The surface covered by this nanobody centered on a largely hydrophobic face of one target helix and extended over the loop before it, a nearby strand and the start of another helix. The target was a polymerase nucleotidyl transferase domain-containing protein from Cytophagales.

Target sequence: MDGKQIKELLKANKEHLFVTYPLASLALFGSYAEGTEIEDSDVDILVEFKQPVGFEFIDLSIELENLLQKPVDLVTRQAIKPKLMPYITRQLYYV

Starting nanobody: QVQLVESGGGLVQAGGSLRLSCAASGSGFSVLVMGWYRQAPGKQRELVAAIDDDGIIKYGDFVKGRFTISRGNAKNTVYLQMNSLSVEDTAVYYCAADVVDVPGDLSVYWGQGTQVTVSS

The two are predicted to dock like this:
């Protein structure tokens, strides 16, 4: 499964994900967003929540792995170091 | 670094019981949520039970009162008491934790998994 197919799956499931989880945004980044992935690449996904979460973070991680059939690296916006944010922002594919 | 170590899995007859435990070790982190997830061959990983740092608990629908999650005094250890086991409970059981090391920086850690096998 390549980055184009991952983008299509995320888009097809957008309504379900945003209804189920308190998401403000969901975006693909990294190798799958740039089309530089290799077979064993993790799928990097940036998430912002409308409110503080607990269970929802693990639950979303599992649902995305089940949907994509690939390991998912789920990252909150706050986890991205400020100096890296300009580079990440340029490659974001918002769902 | 956070490490999750599971124990207590094994072989048990249908109707029997097992108790799983999981401990989070390391430094410089706070555990927000700990829980158990399971995966049988050919199936998706699914929630068994999870508990947050306020003591709020979630169970998977299939649990139906048969399993009980609890947290140790230090809050970095969780236990899963599994009663009335059936063949359909056969799976690898994974410990998972939501960990906060920097405010707003959530990370999910997984254990290596422990096999639970229920024989008829």
């Amino acid at each position: 499964m390549d980055g184009k197919q991952i983008k299509e799956l995320l888009k097809a499931n957008k309504e379900h994900l945003f209804v189920t989880y308190p998401l403000a945004s969901l975006a693909l980044f990294g190798s799958y967003a740039e089309g530089t992935e290799i077979e064993d690449s993790d799928v990097d996904i940036l998430v912002e929540f409308k409110q503080p979460v607990g269970f929802e973070f693990i639950d979303l991680s599992i649902e995305l792995e089940n949907l994509l059939q690939k390991p998912v690296d789920l990252v909150t916006r706050q986890a991205i170091k400020p100096k890296l944010m300009p580079y990440i922002t340029r490659q974001l594919y918002y769902v | 670094q956070v490490q999750l170590v599971e124990s207590g899995g094994g072989l048990v007859q249908a109707g029997g019981s097992l108790r799983l435990s999981c401990a989070a070790s390391g430094s410089g982190f706070s555990v927000l949520v700990m829980g158990w997830y399971r995966q049988a061959p050919g199936k998706q990983r699914e929630l068994v039970a999870a508990i947050d740092d306020d003591g709020i608990i979630k169970y998977g629908d299939f649990v139906k009162g048969r399993f009980t999650i609890s947290r140790g005094n230090a809050k970095n250890t969780v236990y899963l008491q599994m009663n009335s086991l059936s063949v359909e409970d056969t799976a690898v059981y994974y410990c998972a934790a939501d960990v906060v090391d920097v405010p707003g920086d959530l990370s999910v850690y997984w254990g290596q998994g422990t096999q639970v096998t229920v024989s008829s």

Residues are numbered sequentially along each chain, not by an antibody scheme. At the start, the binder's CDR1 and CDR2 loops gathered around target Gly54 and Phe55, its CDR3 ran from target Phe57 and Ile58 to Thr76 and Ala79, and its framework met target Ile58, Asp59, Ile62 and Asn66.

All structures and binding outcomes here were computed, and none was tested at the bench. Each design added binder mutations to the best sequence so far, called the baseline, and was compared with it.

## Design 1: K58W+D105T

In CDR2, Lys58 lay against target Phe55 and formed a salt bridge with Asp59, while Asp105 in CDR3 touched target Ala79. With K58W+D105T, predicted affinity was lower, and the starting sequence remained the baseline. No reliable pose emerged. Losing the salt bridge may have hurt, but the two mutations could not be judged separately.

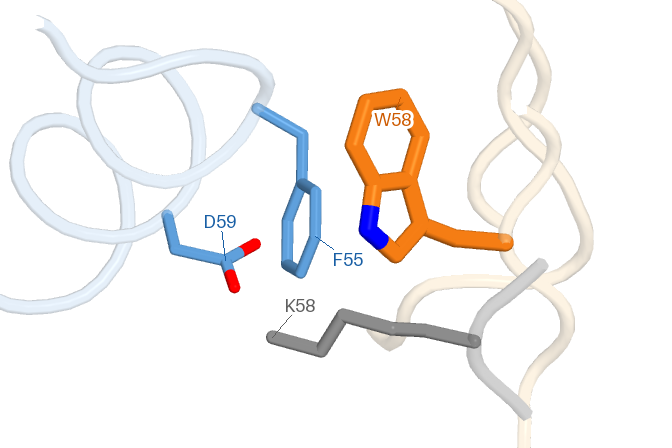
K58W beside target Phe55 and Asp59, with the old side chain gray, the new one orange and target residues blue. Each close-up shows one of several predicted models, with close polar atoms joined by dashes; a bond that most other predictions lack is treated as absent in the text.

## Design 2: D105L

D105L replaced the aspartate touching target Ala79 with leucine. Computed binding was about the same, and the baseline stood. Leu105 reached target Val75 and Ile80, and binder Trp110 gained contact with target Ile58. Binder Gly104 traded its backbone hydrogen bond to target Thr76 for one to Ala79, while binder Arg45 lost its bond to target Asn66. Gains and losses may have canceled.

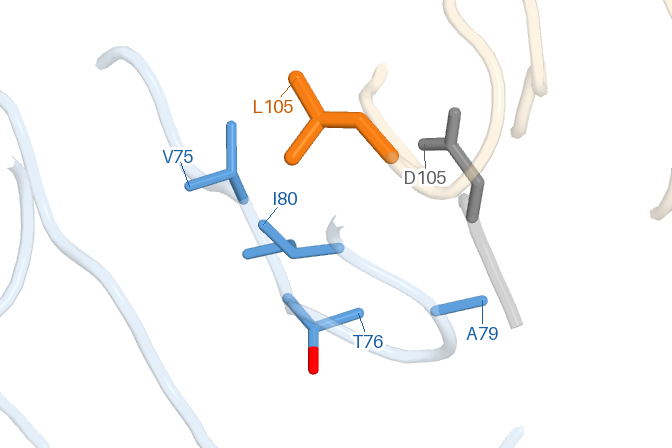
D105L with target Val75, Thr76, Ala79 and Ile80.

## Design 3: A97Y+D98N

In CDR3, Ala97 only grazed target Ile58, whereas Asp98 rested on target Phe57 and Ile58. A97Y+D98N scored level with the baseline and was not kept. Tyr97 remained marginal despite its size. Asn98 retained the old contacts and added a hydrogen bond to the backbone of target Gly54, with no evident net benefit.

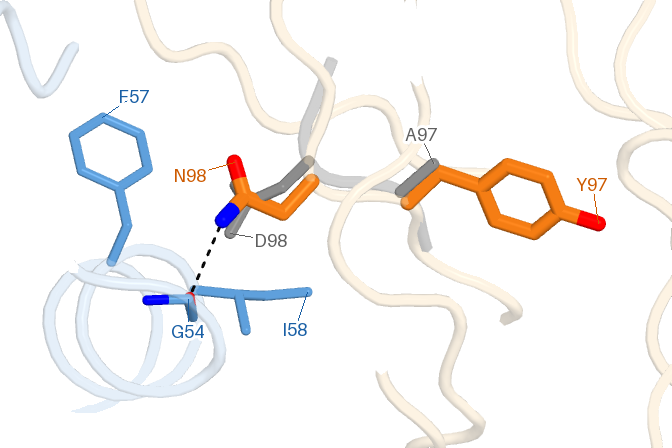
A97Y+D98N with target Gly54, Phe57 and Ile58.

## Design 4: D105A

D105A cut the side chain touching target Ala79 down to a methyl group. Predicted affinity was higher, and this design became the baseline. Ala105 fitted against target Gln78 and Ala79, and binder Leu106 joined Gly104 in making a backbone hydrogen bond to target Thr76. A small side chain probably let CDR3 settle against the strand.

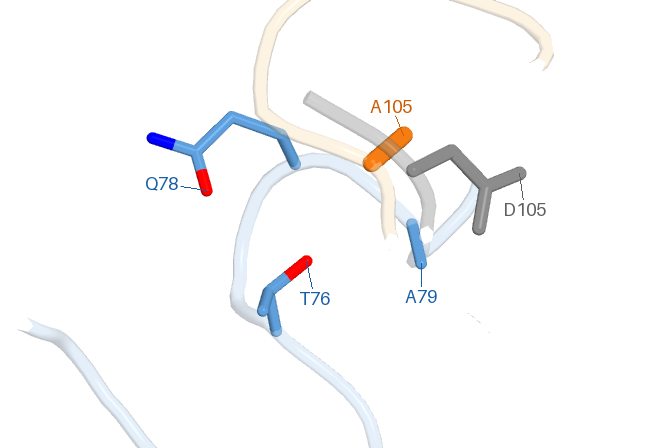
D105A with target Thr76, Gln78 and Ala79.

## Design 5: D98W+V102Y

D98W+V102Y put aromatic rings in place of Asp98, which lay on target Phe57 and Ile58, and Val102, which brushed target Gln78. Computed binding went down sharply, and both mutations were dropped. The complex could not be modeled with confidence, so crowding by either new CDR3 side chain was only a possible explanation.

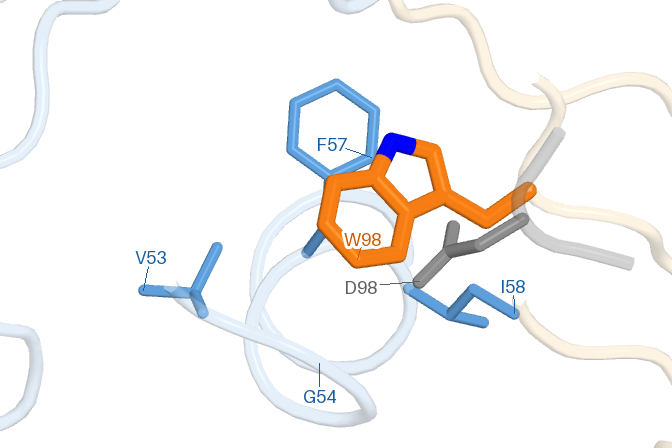
D98W with target Val53, Gly54, Phe57 and Ile58.

## Design 6: L32G

L32G removed a CDR1 side chain that touched target Gly54. The predicted effect was neutral, and the baseline kept its leucine. Gly32 made no lasting contact with the target, suggesting that the original contact had contributed little.

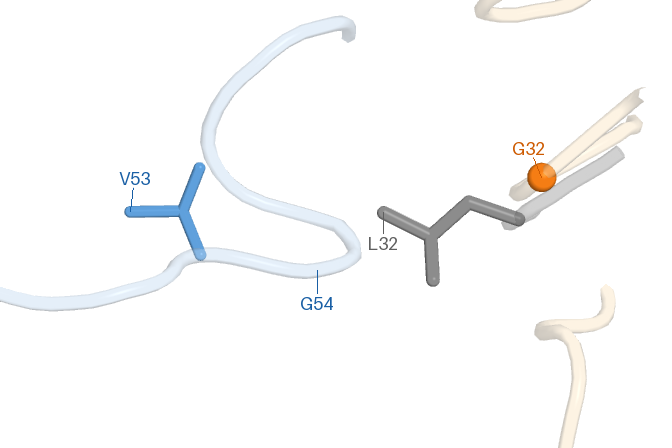
L32G with target Val53 and Gly54.

## Design 7: D52I+A105Q

Asp52 in CDR2 bordered target Phe55, and Ala105 in CDR3 sat against target Gln78 and Ala79. D52I+A105Q scored far below the baseline and was discarded. There was no trustworthy pose to inspect. Glutamine may have undone the close fit of alanine, but the isoleucine could also have been responsible.

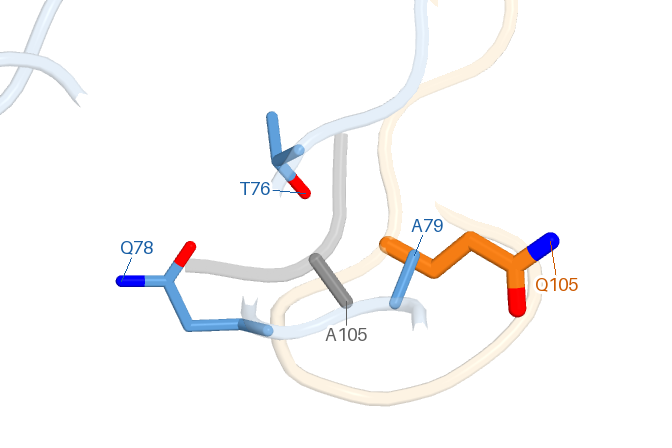
A105Q with target Thr76, Gln78 and Ala79.

## Design 8: I56V+V108L

I56V+V108L shortened a CDR2 residue on target Phe55 and lengthened a CDR3 residue on target Phe57 and Ile58. Computed binding went up, and both mutations entered the baseline. Each new side chain kept the partners of the old one. A better hydrophobic fit seemed likely, although this design alone could not show at which position.

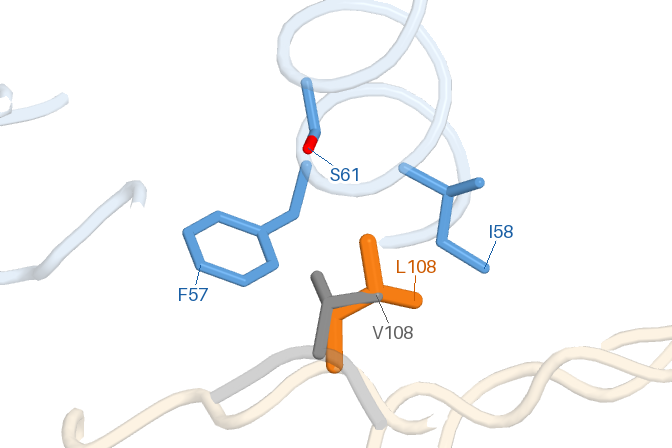
V108L with target Phe57, Ile58 and Ser61.

## Design 9: L108V

L108V returned the residue on target Phe57 and Ile58 to valine, leaving binder Val56 in place. The predicted effect was negative, so Leu108 stayed. Valine touched the same target residues, but the longer leucine presumably filled the space beside them better. This reversal isolated a benefit of Leu108 without establishing one for Val56.

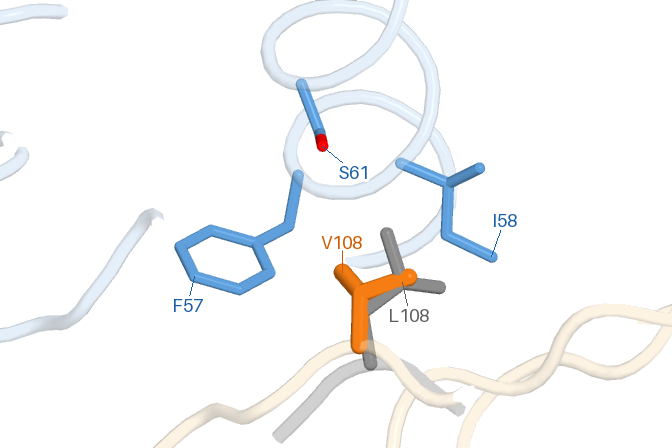
L108V with target Phe57, Ile58 and Ser61.

## Design 10: V33K

Val33 in CDR1 contacted target Gly54, Phe55 and Ile58. V33K left predicted affinity essentially unchanged and was not adopted. Lys33 touched target Phe55 and formed a salt bridge with Glu56, but the nanobody took a different pose. The comparison therefore involved two arrangements and said little about the salt bridge itself.

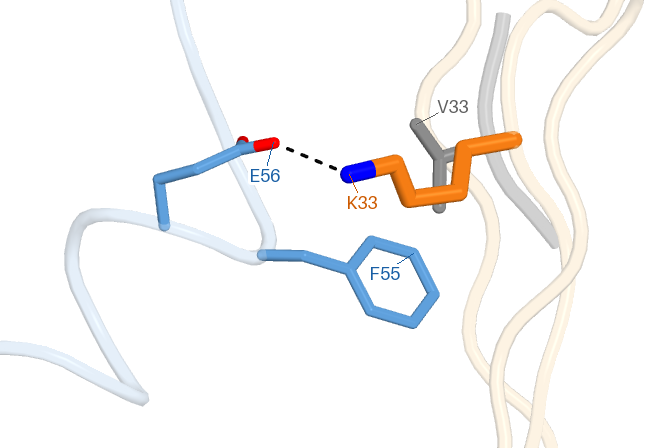
V33K with target Phe55 and Glu56, with the old binder laid onto the new pose.

## Design 11: D54N

D54N neutralized binder Asp54, a CDR2 residue with no persistent target contact. Computed binding held steady, as did the baseline. Asn54 also stayed clear of the target, which probably explained why its charge mattered so little.

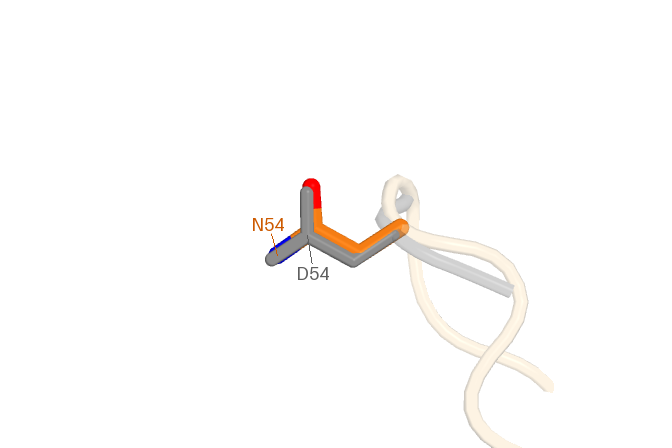
D54N, with no target residue near enough to be drawn.

## Design 12: K58G

K58G removed the binder side chain that lay along target Phe55 and paired with Asp59. Predicted affinity was much lower, and lysine was retained. Gly58 scarcely reached target Phe55, and a hydrogen bond gained between binder Tyr37 and target Asp59 did not compensate. Lysine probably offered both a hydrocarbon stem for the ring and a charge for the acid; glycine may also have loosened the backbone.

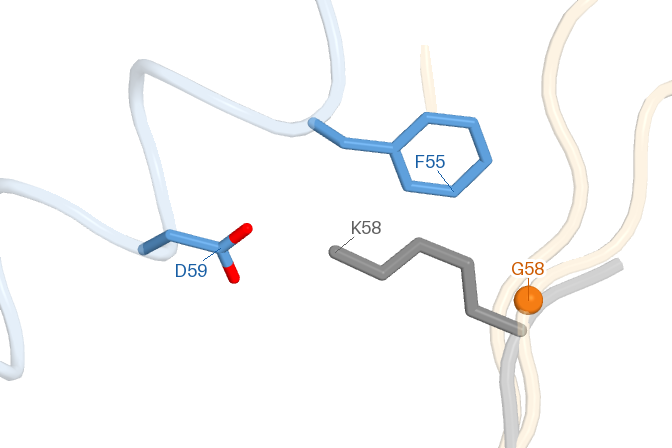
K58G with target Phe55 and Asp59.

## Design 13: S107A

Ser107 in CDR3 made only glancing contact with target Phe57. S107A had no appreciable predicted effect and was not carried forward. Ala107 was equally peripheral, so the serine hydroxyl appeared dispensable.

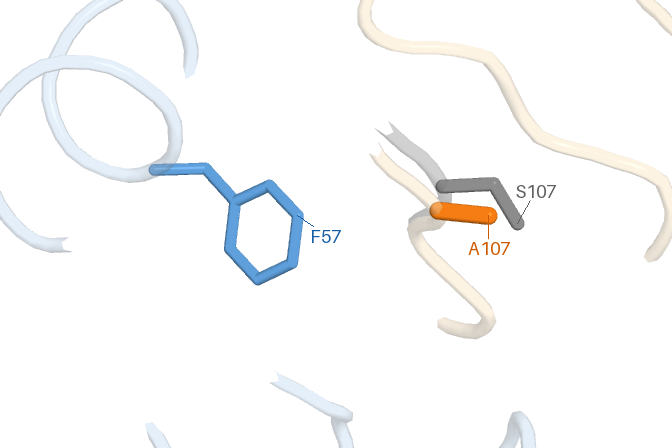
S107A with target Phe57.

## Design 14: A105M

A105M placed a long, flexible side chain where alanine met target Gln78 and Ala79. The predicted effect was strongly negative, and alanine stayed. Met105 touched only target Ala79, and binder Gly104 and Leu106 both lost their backbone hydrogen bonds to target Thr76. The added bulk probably pushed the loop off the strand. Leucine had also disrupted bonding there, but had gained other contacts and was compared with the less favorable aspartate.

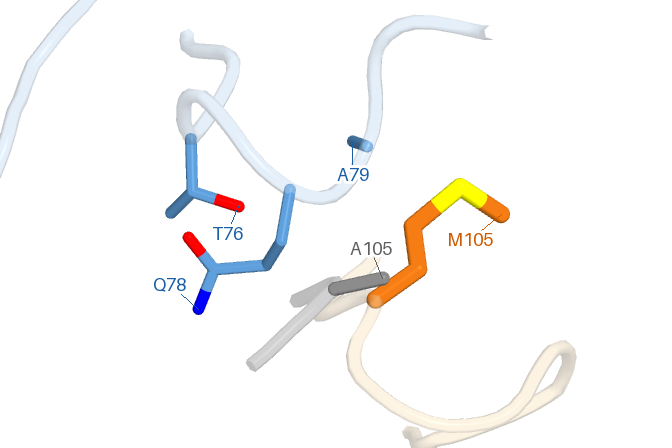
A105M with target Thr76, Gln78 and Ala79.

## Design 15: D98L

D98L exchanged the aspartate on target Phe57 and Ile58 for a nonpolar residue of similar shape. This design scored far above the baseline and replaced it. Leu98 kept both contacts and reached target Gly54, while binder Trp110 gained contact with target Ile58. Burying a carboxylate against hydrophobic groups costs it favorable interactions with water, and leucine likely avoided that cost while improving packing. Asparagine, tried earlier, was still polar, and tryptophan was perhaps too large.

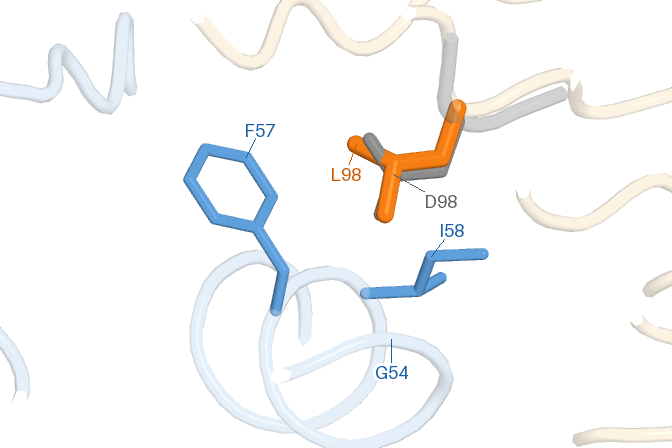
D98L with target Gly54, Phe57 and Ile58.

## Design 16: L98I

L98I moved the branch point of the side chain resting on target Gly54, Phe57 and Ile58. Computed binding went down, so the baseline kept leucine. Ile98 still touched target Phe57 and Ile58 but missed Gly54. Because the two isomers are similarly hydrophobic, shape was the likely cause.

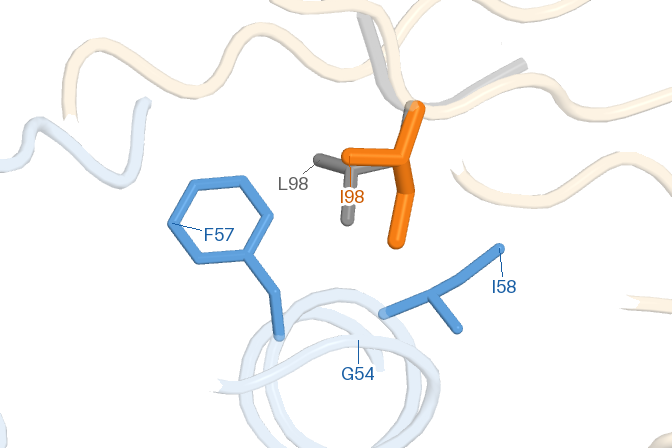
L98I with target Gly54, Phe57 and Ile58.

## Design 17: D52T+L106K

Binder Asp52 touched target Phe55, while binder Leu106 lay against target Phe57 and Thr76 and hydrogen-bonded to the latter through its backbone. Predicted affinity was lower with D52T+L106K, and neither mutation was kept. Thr52 still met target Phe55. Lys106 preserved the hydrogen bond and the contact with target Phe57 but no longer packed against Thr76. A charge may have suited this site poorly, though a cost from Thr52 could not be excluded.

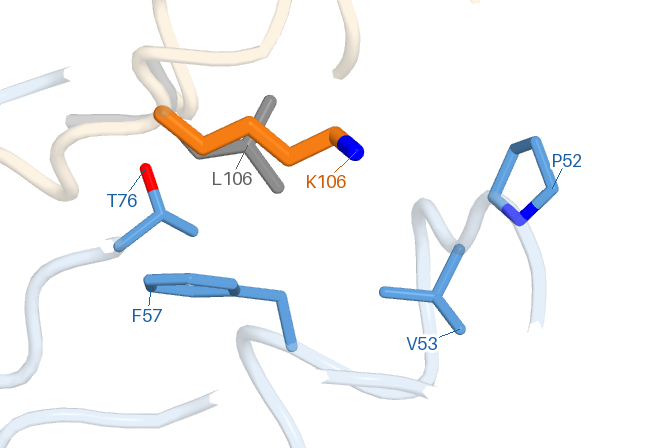
L106K with target Pro52, Val53, Phe57 and Thr76.

## The resulting nanobody

Design 15 was the best overall. It carried I56V+D98L+D105A+V108L, had a confidently modeled interface and showed far higher predicted affinity than the start.

Final sequence: QVQLVESGGGLVQAGGSLRLSCAASGSGFSVLVMGWYRQAPGKQRELVAAIDDDGVIKYGDFVKGRFTISRGNAKNTVYLQMNSLSVEDTAVYYCAALVVDVPGALSLYWGQGTQVTVSS

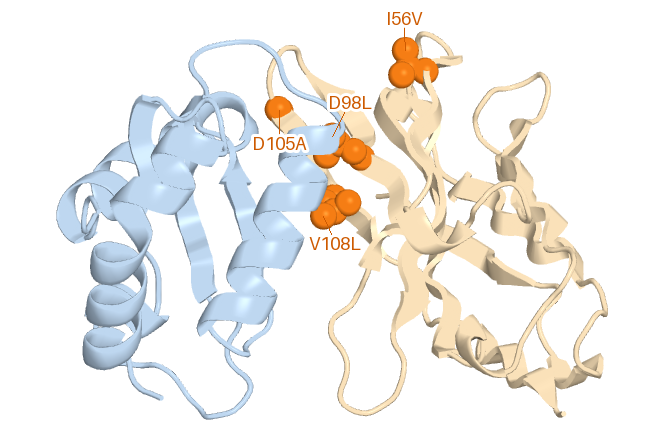
The whole final complex, with the target pale blue, the binder pale orange and side chains that differ from the start as orange spheres.

Above all, the predictions favored well-fitted nonpolar side chains over target Phe57 and Ile58. Leucine served best among the residues tried at binder positions 98 and 108, with binder Leu106 alongside and framework Tyr37 and Trp110 covering target Ile58 and Ile62. At binder position 105 they favored a small alanine, which apparently left the neighboring backbone free to bond with target Thr76.

Target Phe55 was surrounded by binder Val33, Ala50, Asp52, Val56 and Lys58. The lysine was worth keeping, although its salt bridge to target Asp59 was not evident in the final model. Mutations at the more peripheral binder positions 32, 54 and 107 made little computed difference.

The predictions argued against stripping the binder side chain at 58, leaving an acid or placing isoleucine at 98, adding bulk at 105 and shortening the leucine at 108. Tryptophan at 58 or 98 and lysine at 106 were also suspect, though each was tried only alongside another mutation.